# Reshaping a nanobody against a Pseudanabaena DUF1830 protein

The target is a DUF1830 domain-containing protein from an unclassified Pseudanabaena. Its site spans several strands, including Gln37 to Trp42, and the C-terminal stretch from Val72 to Phe80.

Target sequence: MSKRCLCQYRNLERSVRVVRAASDKNCYIERSVFPQQYFVFWATRDTTLEVFSSLSAHLLLEDRISCDRLEVGEGDRDVF

Starting nanobody, numbered sequentially: QVQLQESGGGLVAAGGSLRLSCAASGNISSIFTMGWYRQAPGKERELVASIYRSGDIDYADSVKGRFTISRDNAKNTVYLAMASLKPEDTAVYYCAALVIPEGKPYIIDPNSMDYWGQGTQVTVSS

Initially, the nanobody's CDR3 paired backbone to backbone with the target's Tyr38 and Val40. CDR2 made polar contacts with the target's Gln8 and Arg10, while CDR1, CDR2 and framework residues gathered around its Phe80. All structures and binding changes here were computed, and none was measured. Every swap was made in the nanobody, starting from the running best.

## Round 1: Ile28Val, Ser29Thr, Arg53Asn

With valine in place of Ile28, threonine in place of Ser29 and asparagine in place of Arg53, the predicted interaction lost strength. The two CDR1 positions only grazed the target before and after. Arg53 in CDR2 had lain against the target's Leu6 and Val72, whereas the shorter asparagine reached only Val72, a possible cost.

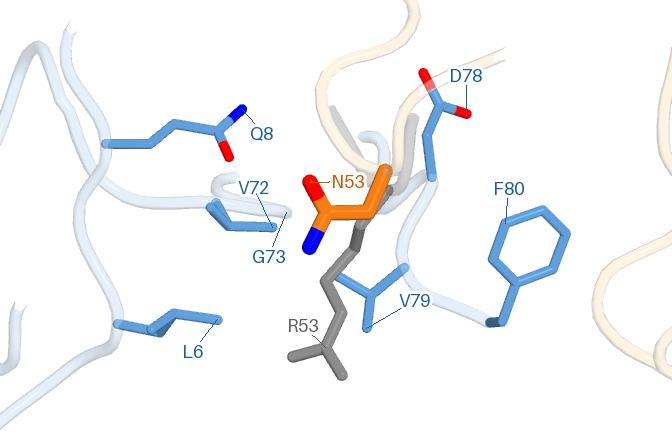
Asparagine in place of Arg53 near Leu6 and Val72, with the old side chain gray, the new one orange and target residues blue. These views use one predicted model apiece and draw its polar contacts as dashes; the text goes by what most predictions agree on, which may be fewer bonds.

## Round 2: Ser54Pro, Asp58Glu, Lys104Ile

Proline in place of Ser54, glutamate in place of Asp58 and isoleucine in place of Lys104 were predicted to impair binding severely. No reliable pose emerged. Ser54 had hydrogen-bonded to the target's Gln8 and Asp58 had formed a salt bridge with its Arg10, while Lys104 was peripheral. Proline's rigidity or glutamate's extra length may have disturbed CDR2.

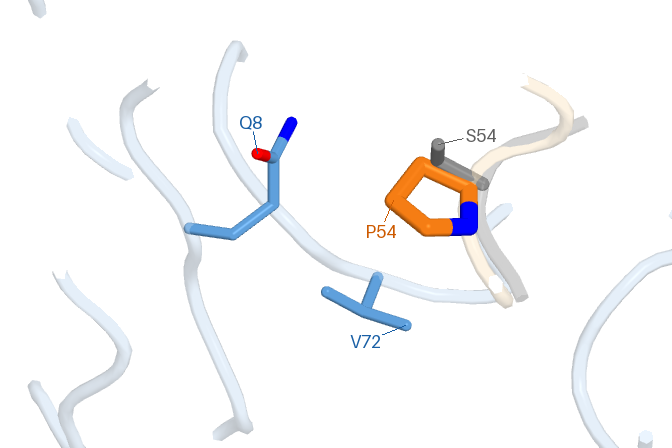
Proline in place of Ser54, with the target's Gln8 and Val72.

## Round 3: Pro110Leu

In silico, leucine in place of Pro110 lowered affinity sharply. The CDR3 proline had rested on the target's Gln36 and Gln37, and the variant could not be placed confidently. A branched, hydrophobic side chain may fit poorly beside these polar residues.

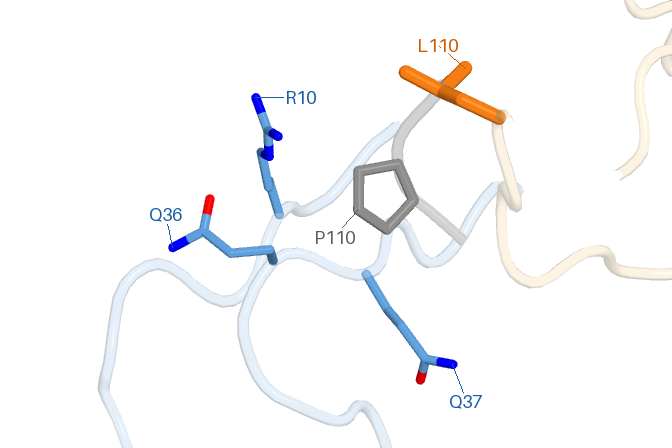
Leucine in place of Pro110, overlaid on the earlier pose beside the target's Gln36 and Gln37.

## Round 4: Pro110Ala

The predicted affinity with alanine in place of Pro110 exceeded that of the running best, and the swap was kept. Alanine gave up the glutamine contacts, but the nanobody's Phe32 gained the target's Leu6, and Ile100 gained its Val40. Removing the proline ring perhaps let the loops settle better against the sheet.

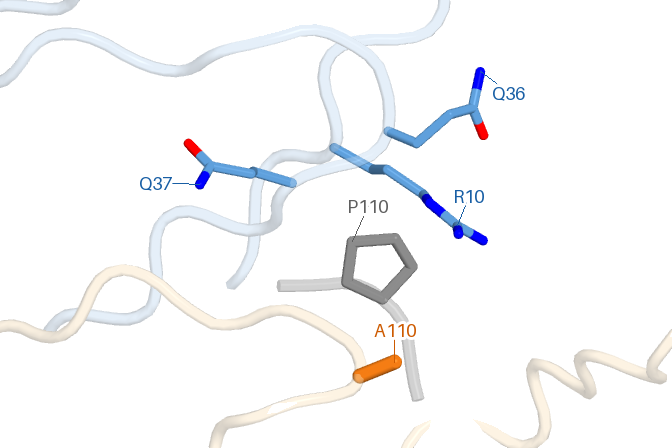
Alanine in place of Pro110, with the target's Arg10, Gln36 and Gln37.

## Round 5: Phe32Tyr, Tyr52Phe, Lys104Glu

Tyrosine in place of Phe32, phenylalanine in place of Tyr52 and glutamate in place of Lys104 appeared beneficial to modelled binding, and all were carried forward. Tyr32 in CDR1 still covered the target's Leu6 and Val40 and added a hydrogen bond to Gln8, a plausible but unisolated source of the gain. Phe52 stayed against the target's Tyr38, whose hydrogen bond passed from the nanobody's Asp56 to Asp58. Position 104 remained marginal.

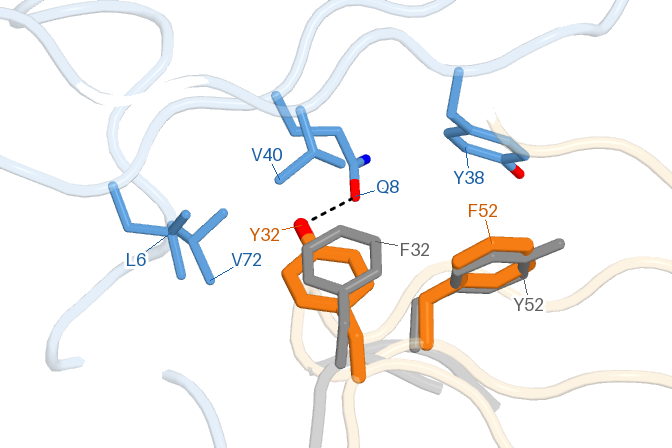
Tyrosine in place of Phe32 and phenylalanine in place of Tyr52, with the target's Leu6, Gln8, Tyr38 and Val40.

## Round 6: Ile31Thr, Ile108Lys

With threonine in place of Ile31 and lysine in place of Ile108, the computed interaction lost much of its strength, leaving no dependable pose. Ile31 had touched the target's Phe80, and Ile108 had paired with the Tyr38 backbone while covering Tyr38 and Val40. Both swaps put polar groups on hydrophobic surfaces, so either could be responsible.

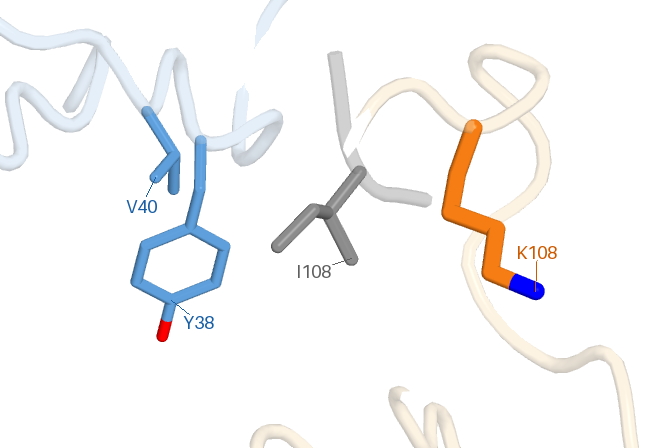
Lysine in place of Ile108, overlaid on the earlier pose beside the target's Tyr38 and Val40.

## Round 7: Pro105Ala

Alanine in place of Pro105 was predicted to impair binding greatly. It retained this CDR3 position's contact with the target's Phe39 and added Phe41. Elsewhere, the nanobody's Ile100 left the target's Trp42, and the bonding around Tyr38 shifted. These mixed changes did not explain so large a drop.

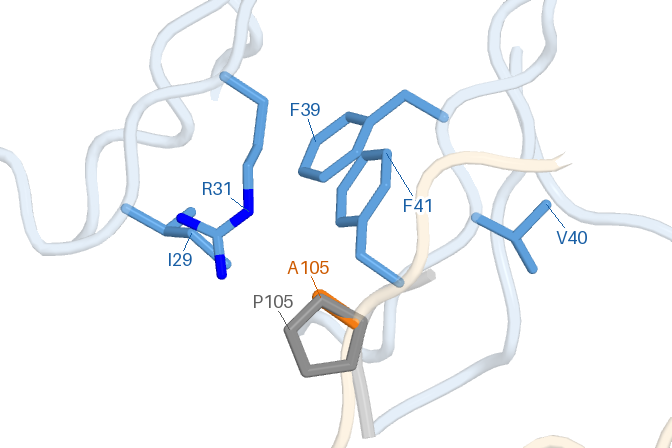
Alanine in place of Pro105, near the target's Phe39 and Phe41.

## Round 8: Tyr32Phe, Asp109Asn

In silico, phenylalanine in place of Tyr32 with asparagine in place of Asp109 lowered affinity markedly. Phe32 lacked the hydrogen bond to the target's Gln8, and Asp58 lost its bond to the target's Tyr38. Asn109 in CDR3 still bonded to the target's Gln37. The missing hydroxyl was a reasonable suspect, though so was the lost charge.

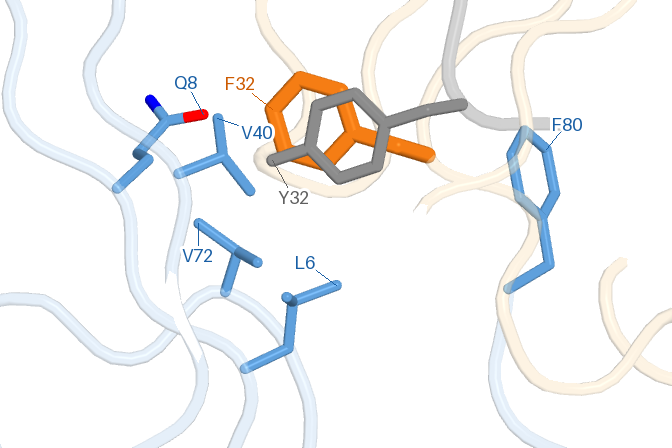
Phenylalanine in place of Tyr32, with the target's Leu6, Gln8, Val40 and Val72.

## Round 9: Asp56Tyr, Tyr106His

The predicted affinity with tyrosine in place of Asp56 and histidine in place of Tyr106 trailed far behind the running best, and the pose was uncertain. Asp56 had bonded to the target's Gln8 and leaned on Tyr38, where a ring might be crowded. Tyr106 had paired with the target's Val40 through its backbone, which histidine could in principle also do.

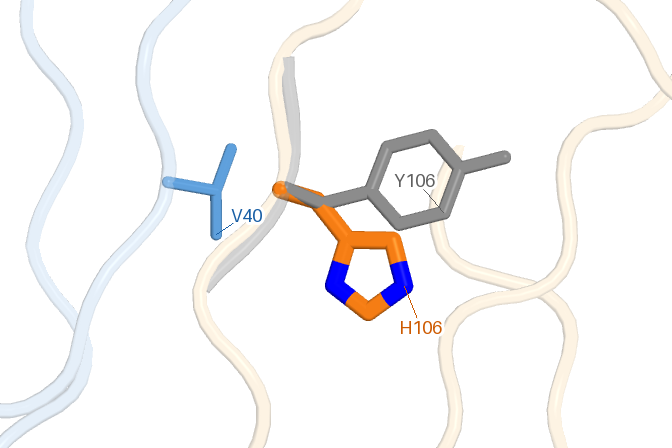
Histidine in place of Tyr106, beside the target's Val40.

## Round 10: Thr33Val, Pro101Ser

Valine in place of Thr33 with serine in place of Pro101 appeared beneficial to computed binding, and both joined the running best. Position 33 in CDR1 made no lasting target contact, and position 101 in CDR3 only brushed the target's Trp42, before and after. The nanobody's Ile100 moved from the target's Val40 and Trp42 to Leu6, which Arg53 released. The benefit may have come indirectly, through loop shape.

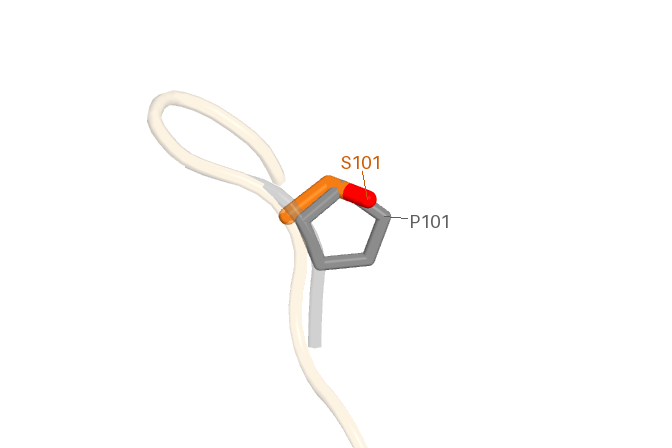
Serine in place of Pro101, with no target residue near enough to draw.

## Round 11: Arg53Asp, Ile108Ser

With aspartate in place of Arg53 and serine in place of Ile108, the modelled interaction weakened drastically and had no trustworthy pose. Arg53 had lain on the target's Val72, and Ile108 on its Val40. Short polar side chains would cover those valines poorly, and the aspartate might also be repelled by the target's acidic C-terminal stretch.

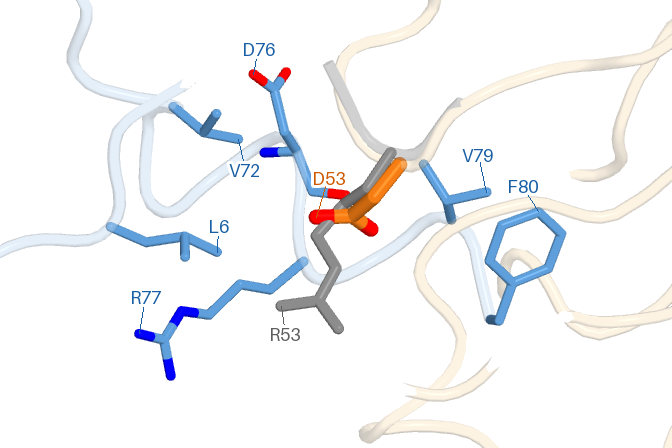
Aspartate in place of Arg53, overlaid on the earlier pose near the target's Val72 and Asp76.

## Round 12: Gly103Leu, Ile108Phe, Asp109Tyr

Leucine in place of Gly103, phenylalanine in place of Ile108 and tyrosine in place of Asp109 were expected to impair binding badly. Leu103 lost glycine's faint contacts. Phe108 moved to the target's Arg31 and Phe39, and Tyr109 exchanged the Gln37 hydrogen bond for contact with Tyr38. The original backbone bonds to the target's Tyr38 and Val40 vanished, suggesting that CDR3 had slipped out of register.

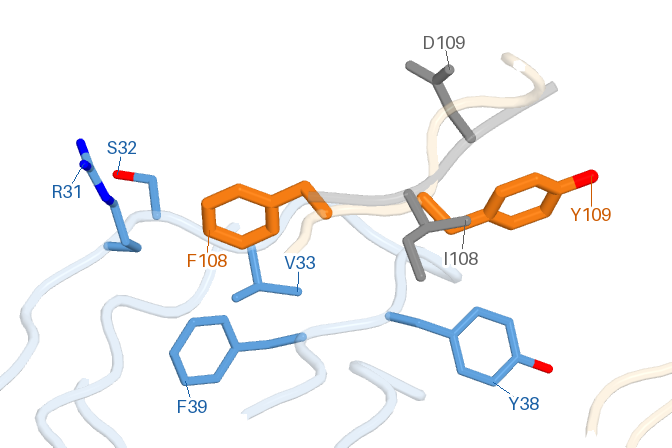
Phenylalanine in place of Ile108 and tyrosine in place of Asp109 near the target's Arg31, Tyr38 and Phe39, with the old binder overlaid on the new pose.

## Round 13: Ile107Leu

In silico, leucine in place of Ile107 left affinity essentially unaltered, and it was not adopted. This CDR3 side chain still lay against the target's Arg31 and Phe39, trading Gln37 for Val33. The patch seemed to accept either aliphatic shape.

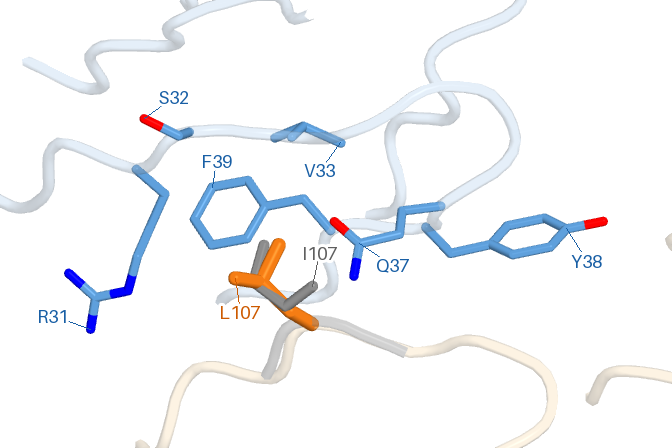
Leucine in place of Ile107, with the target's Arg31, Val33, Gln37 and Phe39.

## Round 14: Asp56Asn

The predicted affinity with asparagine in place of Asp56 roughly equalled that of the running best, which stood. The amide preserved both the hydrogen bond to the target's Gln8 and the contact with Tyr38, suggesting that the charge was dispensable.

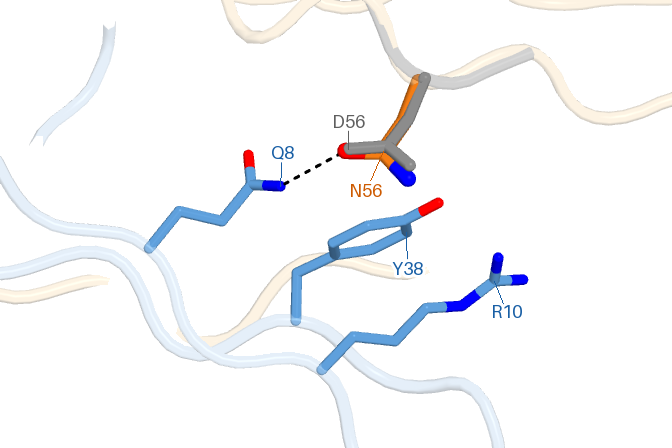
Asparagine in place of Asp56, with the target's Gln8, Arg10 and Tyr38.

## Round 15: Ile28Arg, Gly103Ser

Arginine in place of Ile28 with serine in place of Gly103 appeared inconsequential for modelled binding, and neither was kept. Arg28 loosened isoleucine's contact with the target's Phe80, and Ser103 lost fleeting contacts with its Arg4 and Trp42. Both positions probably sat on a forgiving rim.

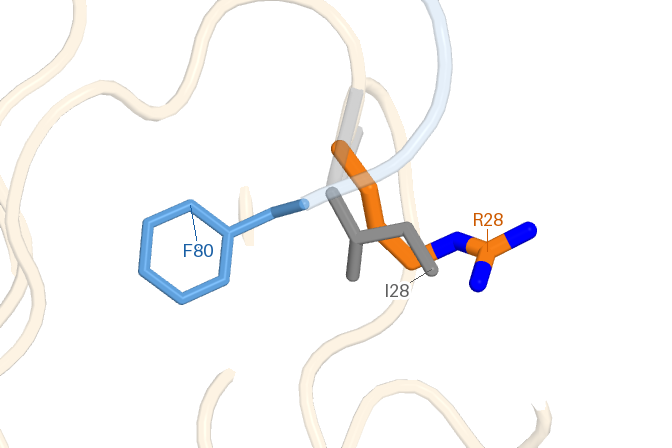
Arginine in place of Ile28, beside the target's Phe80.

## Round 16: Ile28Val, Pro105Ala, Ala110Lys

With valine in place of Ile28, alanine in place of Pro105 and lysine in place of Ala110, the predicted interaction kept about the same strength, so the running best stayed. Val28 only skimmed the target's Phe80, Ala105 shifted from its Phe39 to Phe41, and Lys110 found no stable partner. Set against round 7, this suggested that the cost of Ala105 depended on the surrounding sequence.

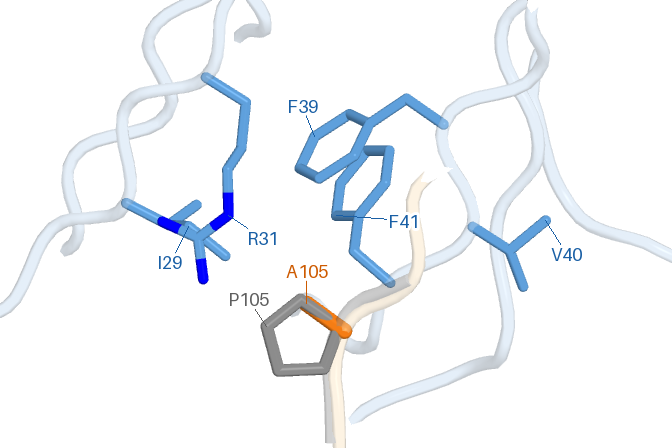
Alanine in place of Pro105, with the target's Phe39, Val40 and Phe41.

## Round 17: Ile31Gln, Asp109Phe

Glutamine in place of Ile31 with phenylalanine in place of Asp109 was predicted to impair binding heavily. Gln31 let go of the target's Phe80, and Phe109 touched its Gln37 but could offer no side-chain hydrogen bond. Each swap broke a well-matched pairing, and either may have mattered.

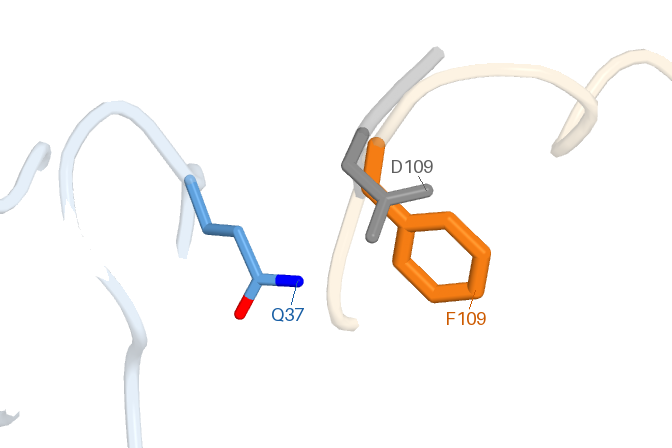
Phenylalanine in place of Asp109, beside the target's Gln37.

## Round 18: Ile51His, Ile108Phe

In silico, histidine in place of Ile51 with phenylalanine in place of Ile108 lowered affinity steeply. Position 51 in CDR2 stayed at the fringe of the target's Phe80. Phe108 kept its backbone bond, but its side chain lay on the target's Tyr38 instead of Val40, and the nanobody's Asp56 stopped leaning on Tyr38. The ring may have been too bulky, although histidine could also have unsettled the nanobody itself.

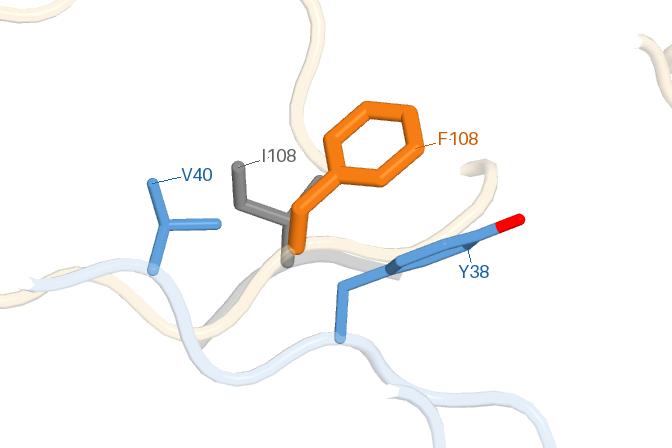
Phenylalanine in place of Ile108, with the target's Tyr38 and Val40.

## Round 19: Ser54Tyr, Glu102Tyr

The computed affinity with tyrosine in place of both Ser54 and Glu102 about equalled that of the running best, and neither was retained. Tyr54 surrendered the hydrogen bond to the target's Gln8 but spread across Val72 and Gly73. Tyr102 in CDR3 rested on the target's Trp42, as glutamate had. New contacts may have offset the lost bond.

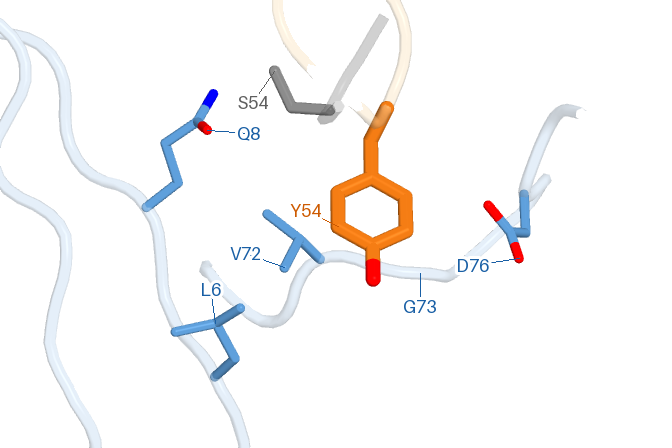
Tyrosine in place of Ser54, with the target's Gln8, Val72 and Gly73.

## The resulting design and the target's preferences

The best design overall came from round 10 and carried Tyr32, Val33, Phe52, Ser101, Glu104 and Ala110. It had a confidently modelled interface and was predicted to bind far better than the starting nanobody.

Final sequence: QVQLQESGGGLVAAGGSLRLSCAASGNISSIYVMGWYRQAPGKERELVASIFRSGDIDYADSVKGRFTISRDNAKNTVYLAMASLKPEDTAVYYCAALVISEGEPYIIDANSMDYWGQGTQVTVSS

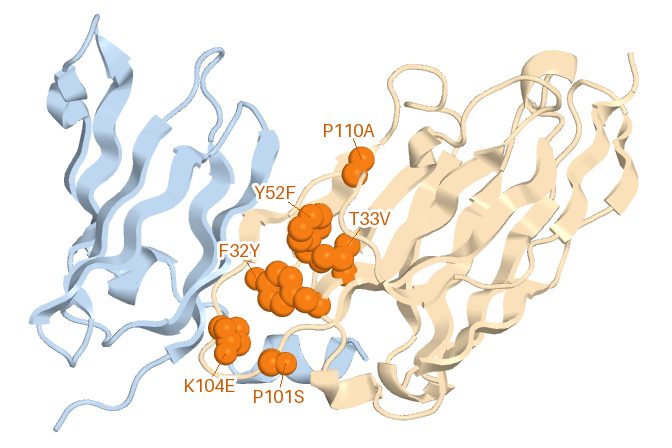
The whole final complex, with the target pale blue, the nanobody pale orange and side chains that differ from the start as orange spheres.

The predictions favor a CDR3 whose positions 106 and 108 pair with the backbone of the target's Val40 and Tyr38. They favor isoleucine or leucine at 107 against the target's Phe39, isoleucine at 108 over Val40, and aspartate at 109 toward Gln37. Every variant at 108 or 109 fared much worse, although always alongside other swaps. Alanine was preferred at 110, and proline was the safer choice at 105.

In the other loops, the models favor hydrophobic Ile31 against the target's Phe80, and Tyr32 covering Leu6 and Val40 while bonding to Gln8. They also favor an aromatic ring at 52 against the target's Tyr38, a long side chain at 53 over Val72, aspartate or asparagine at 56 for Gln8, and Asp58 for Arg10.

Nanobody positions 28 and 102 looked permissive. The predictions argue against leucine at 110 and, with less certainty about each individual swap, against polar residues at 31 or 108 and bulky rings at 56, 108 or 109.